User: The target is a helix-turn-helix transcriptional regulator from Paracoccus pantotrophus.

Target sequence: MKLRAIRESKGLSQAQLGELIGKDQATVQRAETMHKSAKLETYIACADALGVELSDIFTESRSDEEALLVIAYRSASSAARSRVLANLSEAEALPTEDDSRAKKADKGLGG

Starting minibinder: SLSNLEKRKDYFLRAGILVRRLEAALRRAGGLSASERRRRMRALIRDLDQTDDEEEATRIFERHVQ

A model of the two together, with the target as the first chain:
Amino acid sequence: MKLRAIRESKGLSQAQLGELIGKDQATVQRAETMHKSAKLETYIACADALGVELSDIFTESRSDEEALLVIAYRSASSAARSRVLANLSEAEALPTEDDSRAKKADKGLGG
Amino acid sequence: SLSNLEKRKDYFLRAGILVRRLEAALRRAGGLSASERRRRMRALIRDLDQTDDEEEATRIFERHVQ
Repeated sequence: MKLRAIRESKGLSQAQLGELIGKDQATVQRAETMHKSAKLETYIACADALGVELSDIFTESRSDEEALLVIAYRSASSAARSRVLANLSEAEALPTEDDSRAKKADKGLGG
Repeated sequence: SLSNLEKRKDYFLRAGILVRRLEAALRRAGGLSASERRRRMRALIRDLDQTDDEEEATRIFERHVQ
């Protein structure tokens, strides 16, 4: 979580960032600590106000496997990247047999 | 634990991508003002804030992009 570091690098207090996004200091504090009440809306607003992406706020290397996947993806051709994303999406989208029968109009067992 | 926080980070990253995809789809379709596009995006964000499940988030997105 890098929200606090990014905010501080821009010279902003929590209250100042809150003012830019229409929230109070406590809302920014909760977002920076990932409190259970912190909302997606707040993180999107912070990213916009700070001129960064959500990936700049949240992405840290968490495992060697995840780091290697990112390195391989960045080095891959556009065609290879598309195939990887399609395969992952297809694996998650496969319906159950009951769903396939109920949705016979799709004409397939795959997703 | 740390695995729960990491799952939340991953969810927020995916949810953010879906919001950007909705914006792109609305701009491509045309016919909406900037304020109407923001309203549609805020509605998606509100629904995405009510789940932490990746598959449900995708289903929510699909309802909003129609």

Reply: Every structure here, and every gain, loss or tie in binding, is computed rather than measured.

User: True or false: E to L at binder position 6 would boost affinity for the target.

Reply: False; predicted affinity goes down. Neither side chain at this helix 1 position makes steady target contact, but the pose shifts. Despite new contacts elsewhere, binder K9 and F12 leave target F58, and binder L13 leaves target L54, which may explain the loss. The starting design remains the reference, the best so far.

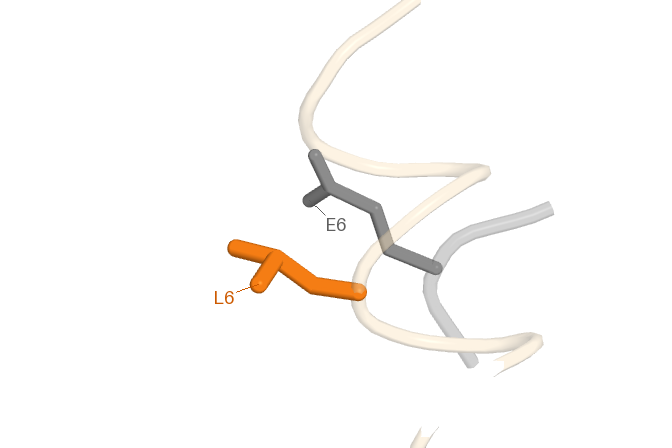
E to L at position 6, old side chain gray and new orange; target residues, blue in close-ups, are too distant to appear. The close-ups each come from a single predicted structure, whose polar contacts are dashed; the description keeps to bonds found in a majority of the models.

User: What's the verdict on G to A at position 16?

Reply: Neutral. Predicted binding is about unchanged. In helix 1, glycine only grazes target L40 and L54. Alanine's methyl group rests against L54, but binder L13 loses that same contact as the pose shifts, so the effects may cancel.

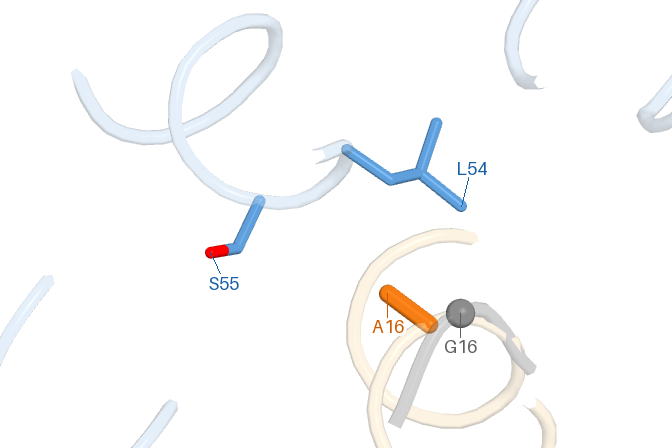
G to A at position 16, with target L54 and S55.

User: I'm curious whether K to E at position 9 holds the target more firmly than the reference does.

Reply: No, less firmly, by prediction. This helix 1 lysine lies against target M34 and F58, whereas glutamate only brushes M34 and R74. The shorter, acidic side chain probably covers that nonpolar patch poorly, and a new salt bridge from binder D10 to target R74 in the shifted pose does not compensate.

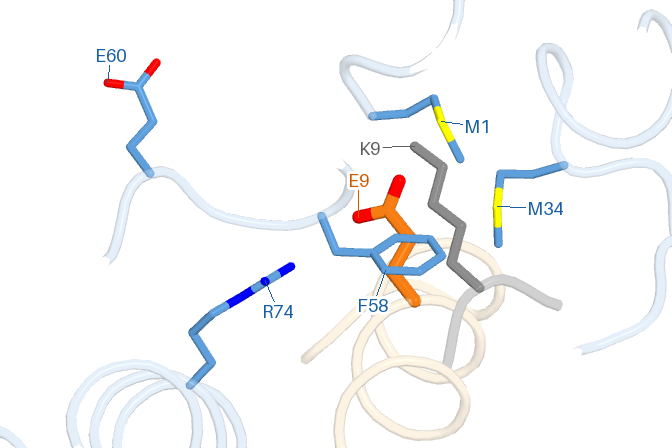
K to E at position 9, with target residues including M34, F58 and R74.

User: True or false: E to D at position 54 would raise affinity.

Reply: False; computed affinity stays level. Binder E54, in helix 3, sits near the like charge of target E92, while aspartate has no stable target contact. Any repulsion relieved appears unimportant.

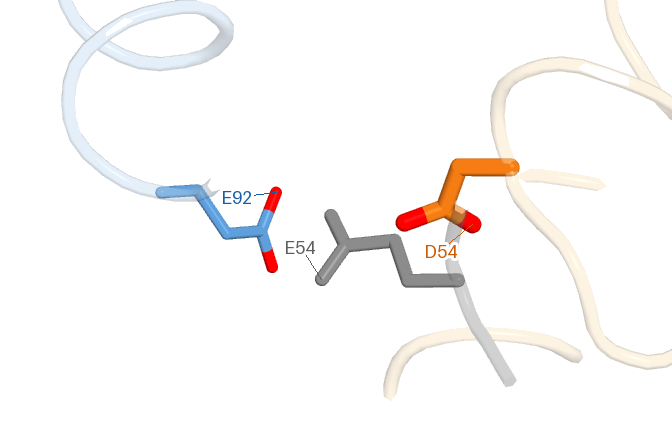
E to D at position 54, with target E92.

User: What's the verdict on L to Y at position 48?

Reply: Unfavourable, with far weaker predicted binding. The leucine, in helix 2, sits against target L40. With tyrosine the binder cannot be placed reliably, so a poor fit for the larger, polar-tipped ring is only a guess.

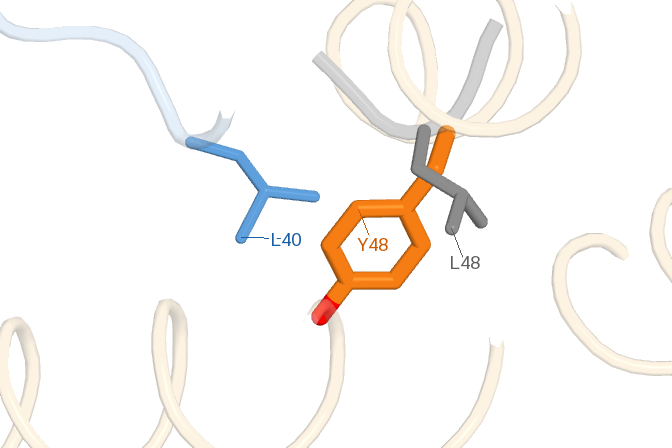
L to Y at position 48, overlaid on the earlier pose, with target L40.

User: I'd appreciate your insight: does K to L at position 9 give a firmer hold?

Reply: No, a looser one is expected. Lysine lies against target M34 and F58, but the leucine variant's placement is uncertain. With the glutamate round, this suggests that lysine's reach or positive charge matters, and that hydrophobicity alone is insufficient.

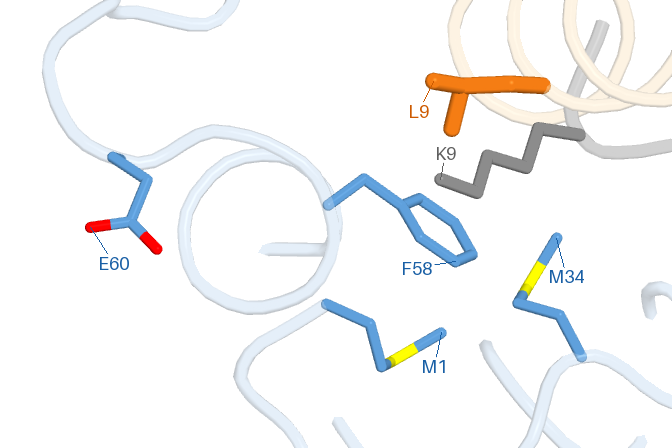
K to L at position 9, with target M1, M34, F58 and E60.

User: True or false: L to V at position 5 would boost affinity.

Reply: False; modelled affinity stays about level. Both side chains meet target M34 from helix 1, so the smaller hydrophobic group seems sufficient. The reference is still the starting design.

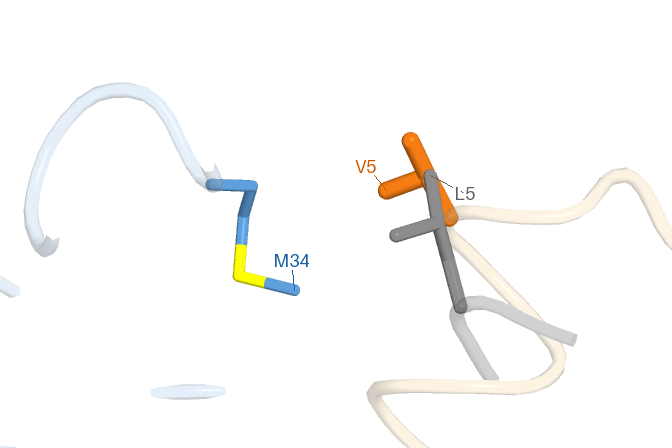
L to V at position 5, with target M34.

User: What's the verdict on L to V at position 48?

Reply: Unfavourable, with weaker predicted binding. Valine hardly reaches target L40, which leucine contacts well, although the shifted binder picks up target I71 and R74. Since tyrosine also loses, this position seems to need leucine's particular size and shape.

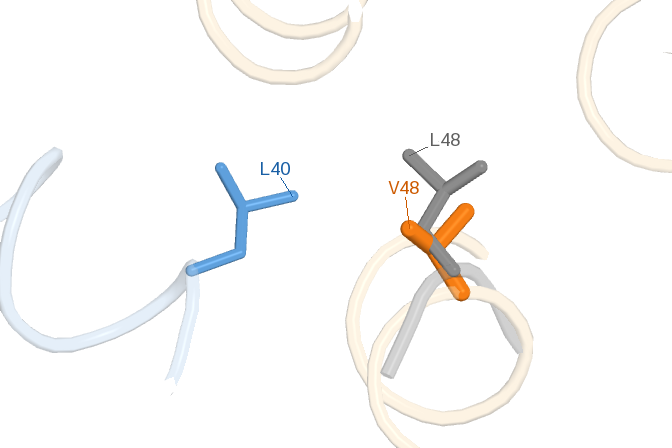
L to V at position 48, with target L40.

User: I wonder whether M to K at position 41 leaves the target bound more firmly.

Reply: Yes, more firmly in the prediction. The helix 2 methionine has no lasting target contact, while lysine just reaches target D48. Attraction between opposite charges plausibly helps, though the contact is light. This substitution joins the reference.

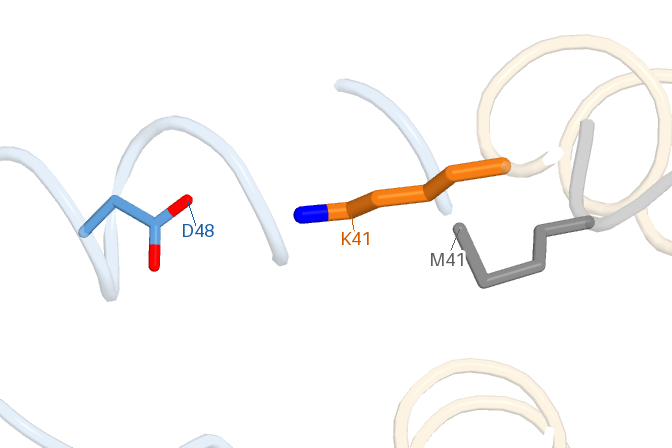
M to K at position 41, with target D48.

User: True or false: L to F at position 13 would increase affinity.

Reply: False; predicted affinity falls sharply. From helix 1, leucine nestles against target L54, S55 and F58. Phenylalanine keeps the latter two but trades L54 for A67 and I71, and the reference's salt bridge between binder K9 and target E60 disappears. The ring may be too bulky to fit without displacing the helix.

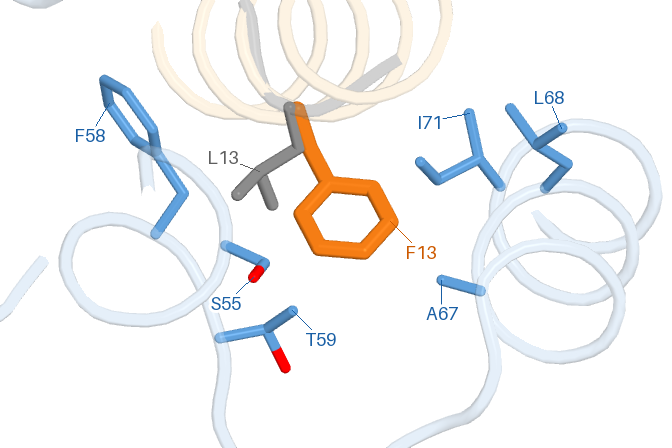
L to F at position 13, with target residues including S55, F58, A67 and I71.

User: What's the verdict on R to E at position 8?

Reply: Unfavourable: computed binding weakens. This helix 1 arginine leans on target M34 and hydrogen-bonds to the backbone of M34, H35 and A38. Glutamate merely skims M34 and K36 in a shifted pose. It cannot donate hydrogen bonds to backbone carbonyls, which probably explains the loss.

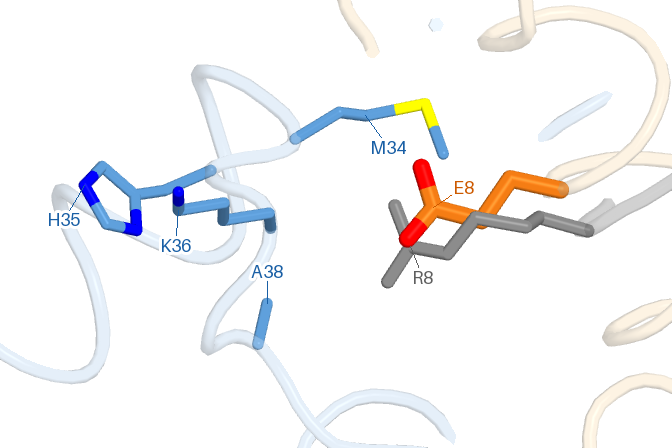
R to E at position 8, with target M34, H35, K36 and A38.

User: I'm curious whether F to R at position 12 grips the target more firmly than the reference.

Reply: No, far less firmly, as modelled. Phenylalanine, in helix 1, sits among target M34, L40, Y43 and F58. Arginine keeps only M34 and Y43, and hydrogen-bonds to the target backbone at H35, K36 and A38, while binder R8 loses its bonds to H35 and A38. The substitution seems both to sacrifice hydrophobic packing and to displace R8.

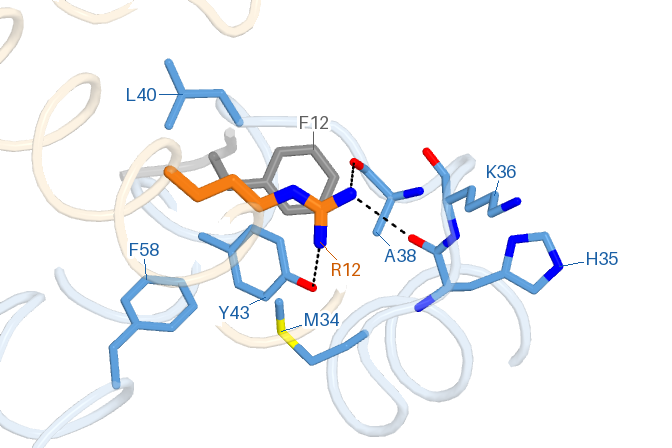
F to R at position 12, with target residues including M34, H35, K36, A38 and Y43.

User: True or false: D to W at position 49 would boost affinity.

Reply: False; expected affinity drops steeply. The helix 2 aspartate touches target K39 and L40 and hydrogen-bonds to the backbone of L40 and E41. Tryptophan instead meets target L40, Y43 and F58 in a different pose. It cannot accept those hydrogen bonds, which likely help position the binder.

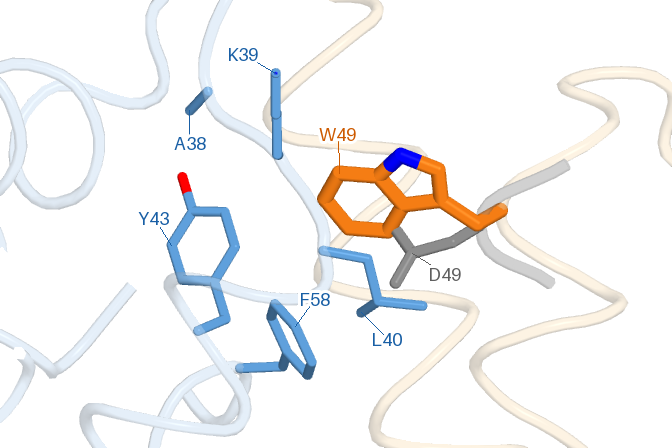
D to W at position 49, with target A38, K39, L40, Y43 and F58.

User: What's the verdict on F to W at position 12?

Reply: Unfavourable, with much weaker predicted binding. Tryptophan retains target M34, L40, Y43 and F58, yet the pose shifts and binder R8 loses its packing against target M34 and its bonds to H35 and A38. As with arginine, a longer side chain here appears to dislodge R8.

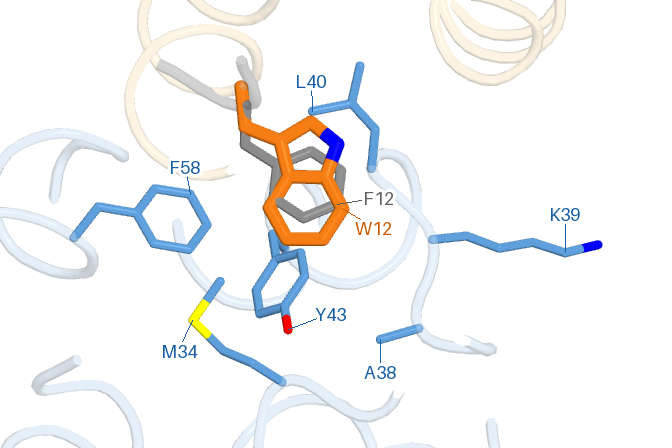
F to W at position 12, with target residues including M34, L40, Y43 and F58.

User: I'd like your view on whether E to W at position 54 gives a firmer hold.

Reply: No, the predicted hold is about as firm. Neither the current reference's glutamate nor tryptophan contacts the target consistently. With the aspartate round, this suggests a tolerant position, and E54 stays.

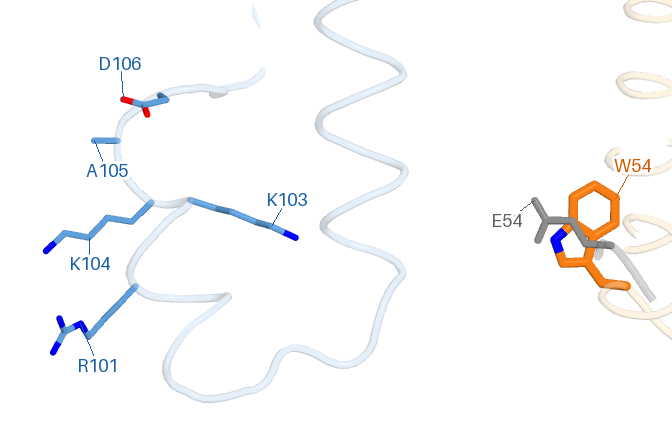
E to W at position 54, with target R101, K103, K104, A105 and D106.

User: True or false: R to S at position 14 would raise affinity.

Reply: True, predicted affinity goes up. The helix 1 arginine has no steady target partner, and serine only grazes target I71. The pose shifts, and binder K9 loses target M34 and E60, so the contacts do not explain the gain. The reference now carries S14 and K41.

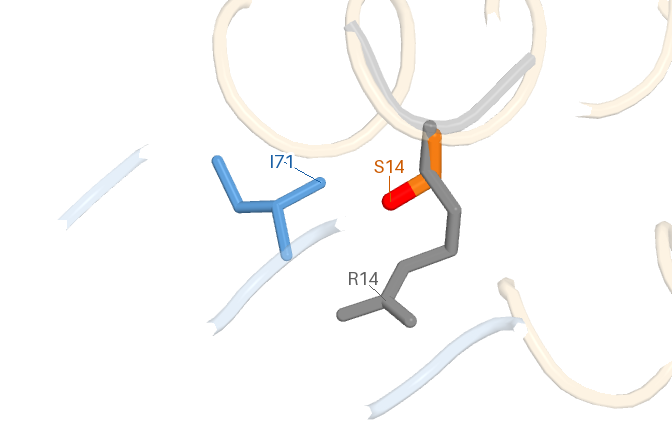
R to S at position 14, with target I71.

User: What's the verdict on V to L at position 65?

Reply: Neutral. Computed binding is essentially unchanged. Neither residue at this helix 3 position engages the target steadily, and the reference keeps valine.

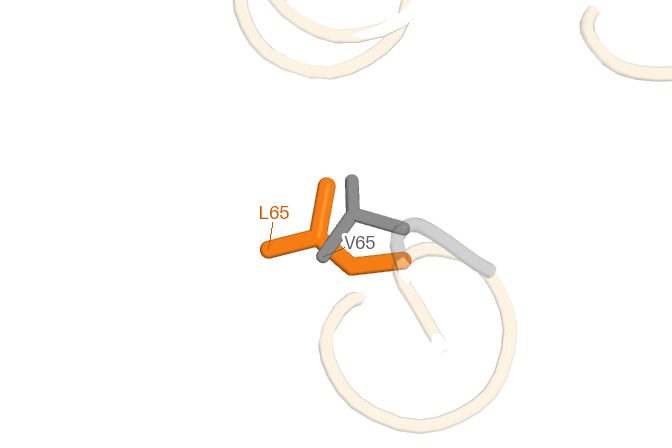
V to L at position 65, with no target residue near enough to draw.

User: I'm curious whether S to F at position 14 leaves the target bound more firmly.

Reply: Yes, more firmly, according to the prediction. Where serine scarcely reaches target I71, phenylalanine lies across I71, R74 and S75, probably burying more surface. Binder E54 also gains a salt bridge to target R74, which may contribute. F14 enters the reference.

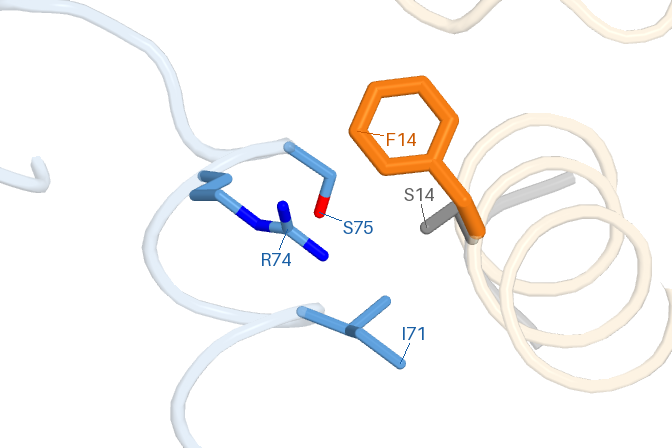
S to F at position 14, with target I71, R74 and S75.

User: Which design is best overall?

Reply: The one combining M to K at position 41 with R to F at position 14, reached through serine. Its predicted binding is far better than the starting design's, and its interface is modelled with confidence.

Final sequence: SLSNLEKRKDYFLFAGILVRRLEAALRRAGGLSASERRRRKRALIRDLDQTDDEEEATRIFERHVQ

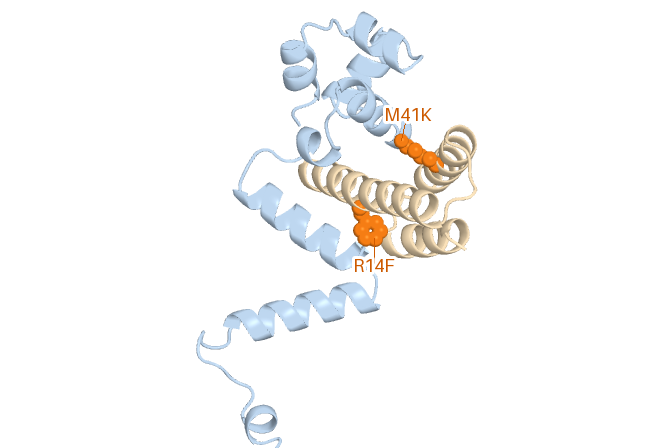
The final complex, target pale blue and binder pale orange, with the substituted side chains F14 and K41 as orange spheres.

User: What does this target want from a binder?

Reply: The predictions favour closely fitted hydrophobic side chains on helices 1 and 2. Binder F12 sits among target M34, L40, Y43 and F58, binder L13 against target L54, F58, L68 and I71, and binder L48 against target L40. An aromatic ring at position 14 extends this surface across target I71, R74 and S75.

They also favour polar anchors: a hydrogen-bond donor like binder R8 for the target backbone at M34, H35 and A38, and a small acceptor like binder D49 for that at L40 and E41. Lysine suits positions 41 and 9, which in the final model form salt bridges with target D48 and D64, respectively.

The predictions argue against larger residues at binder positions 12, 13, 48 and 49, valine at 48, glutamate at 8 or 9, and leucine at 9. The substitutions tried at 5, 16, 54 and 65 make little difference, although those at 54 precede its salt bridge with target R74.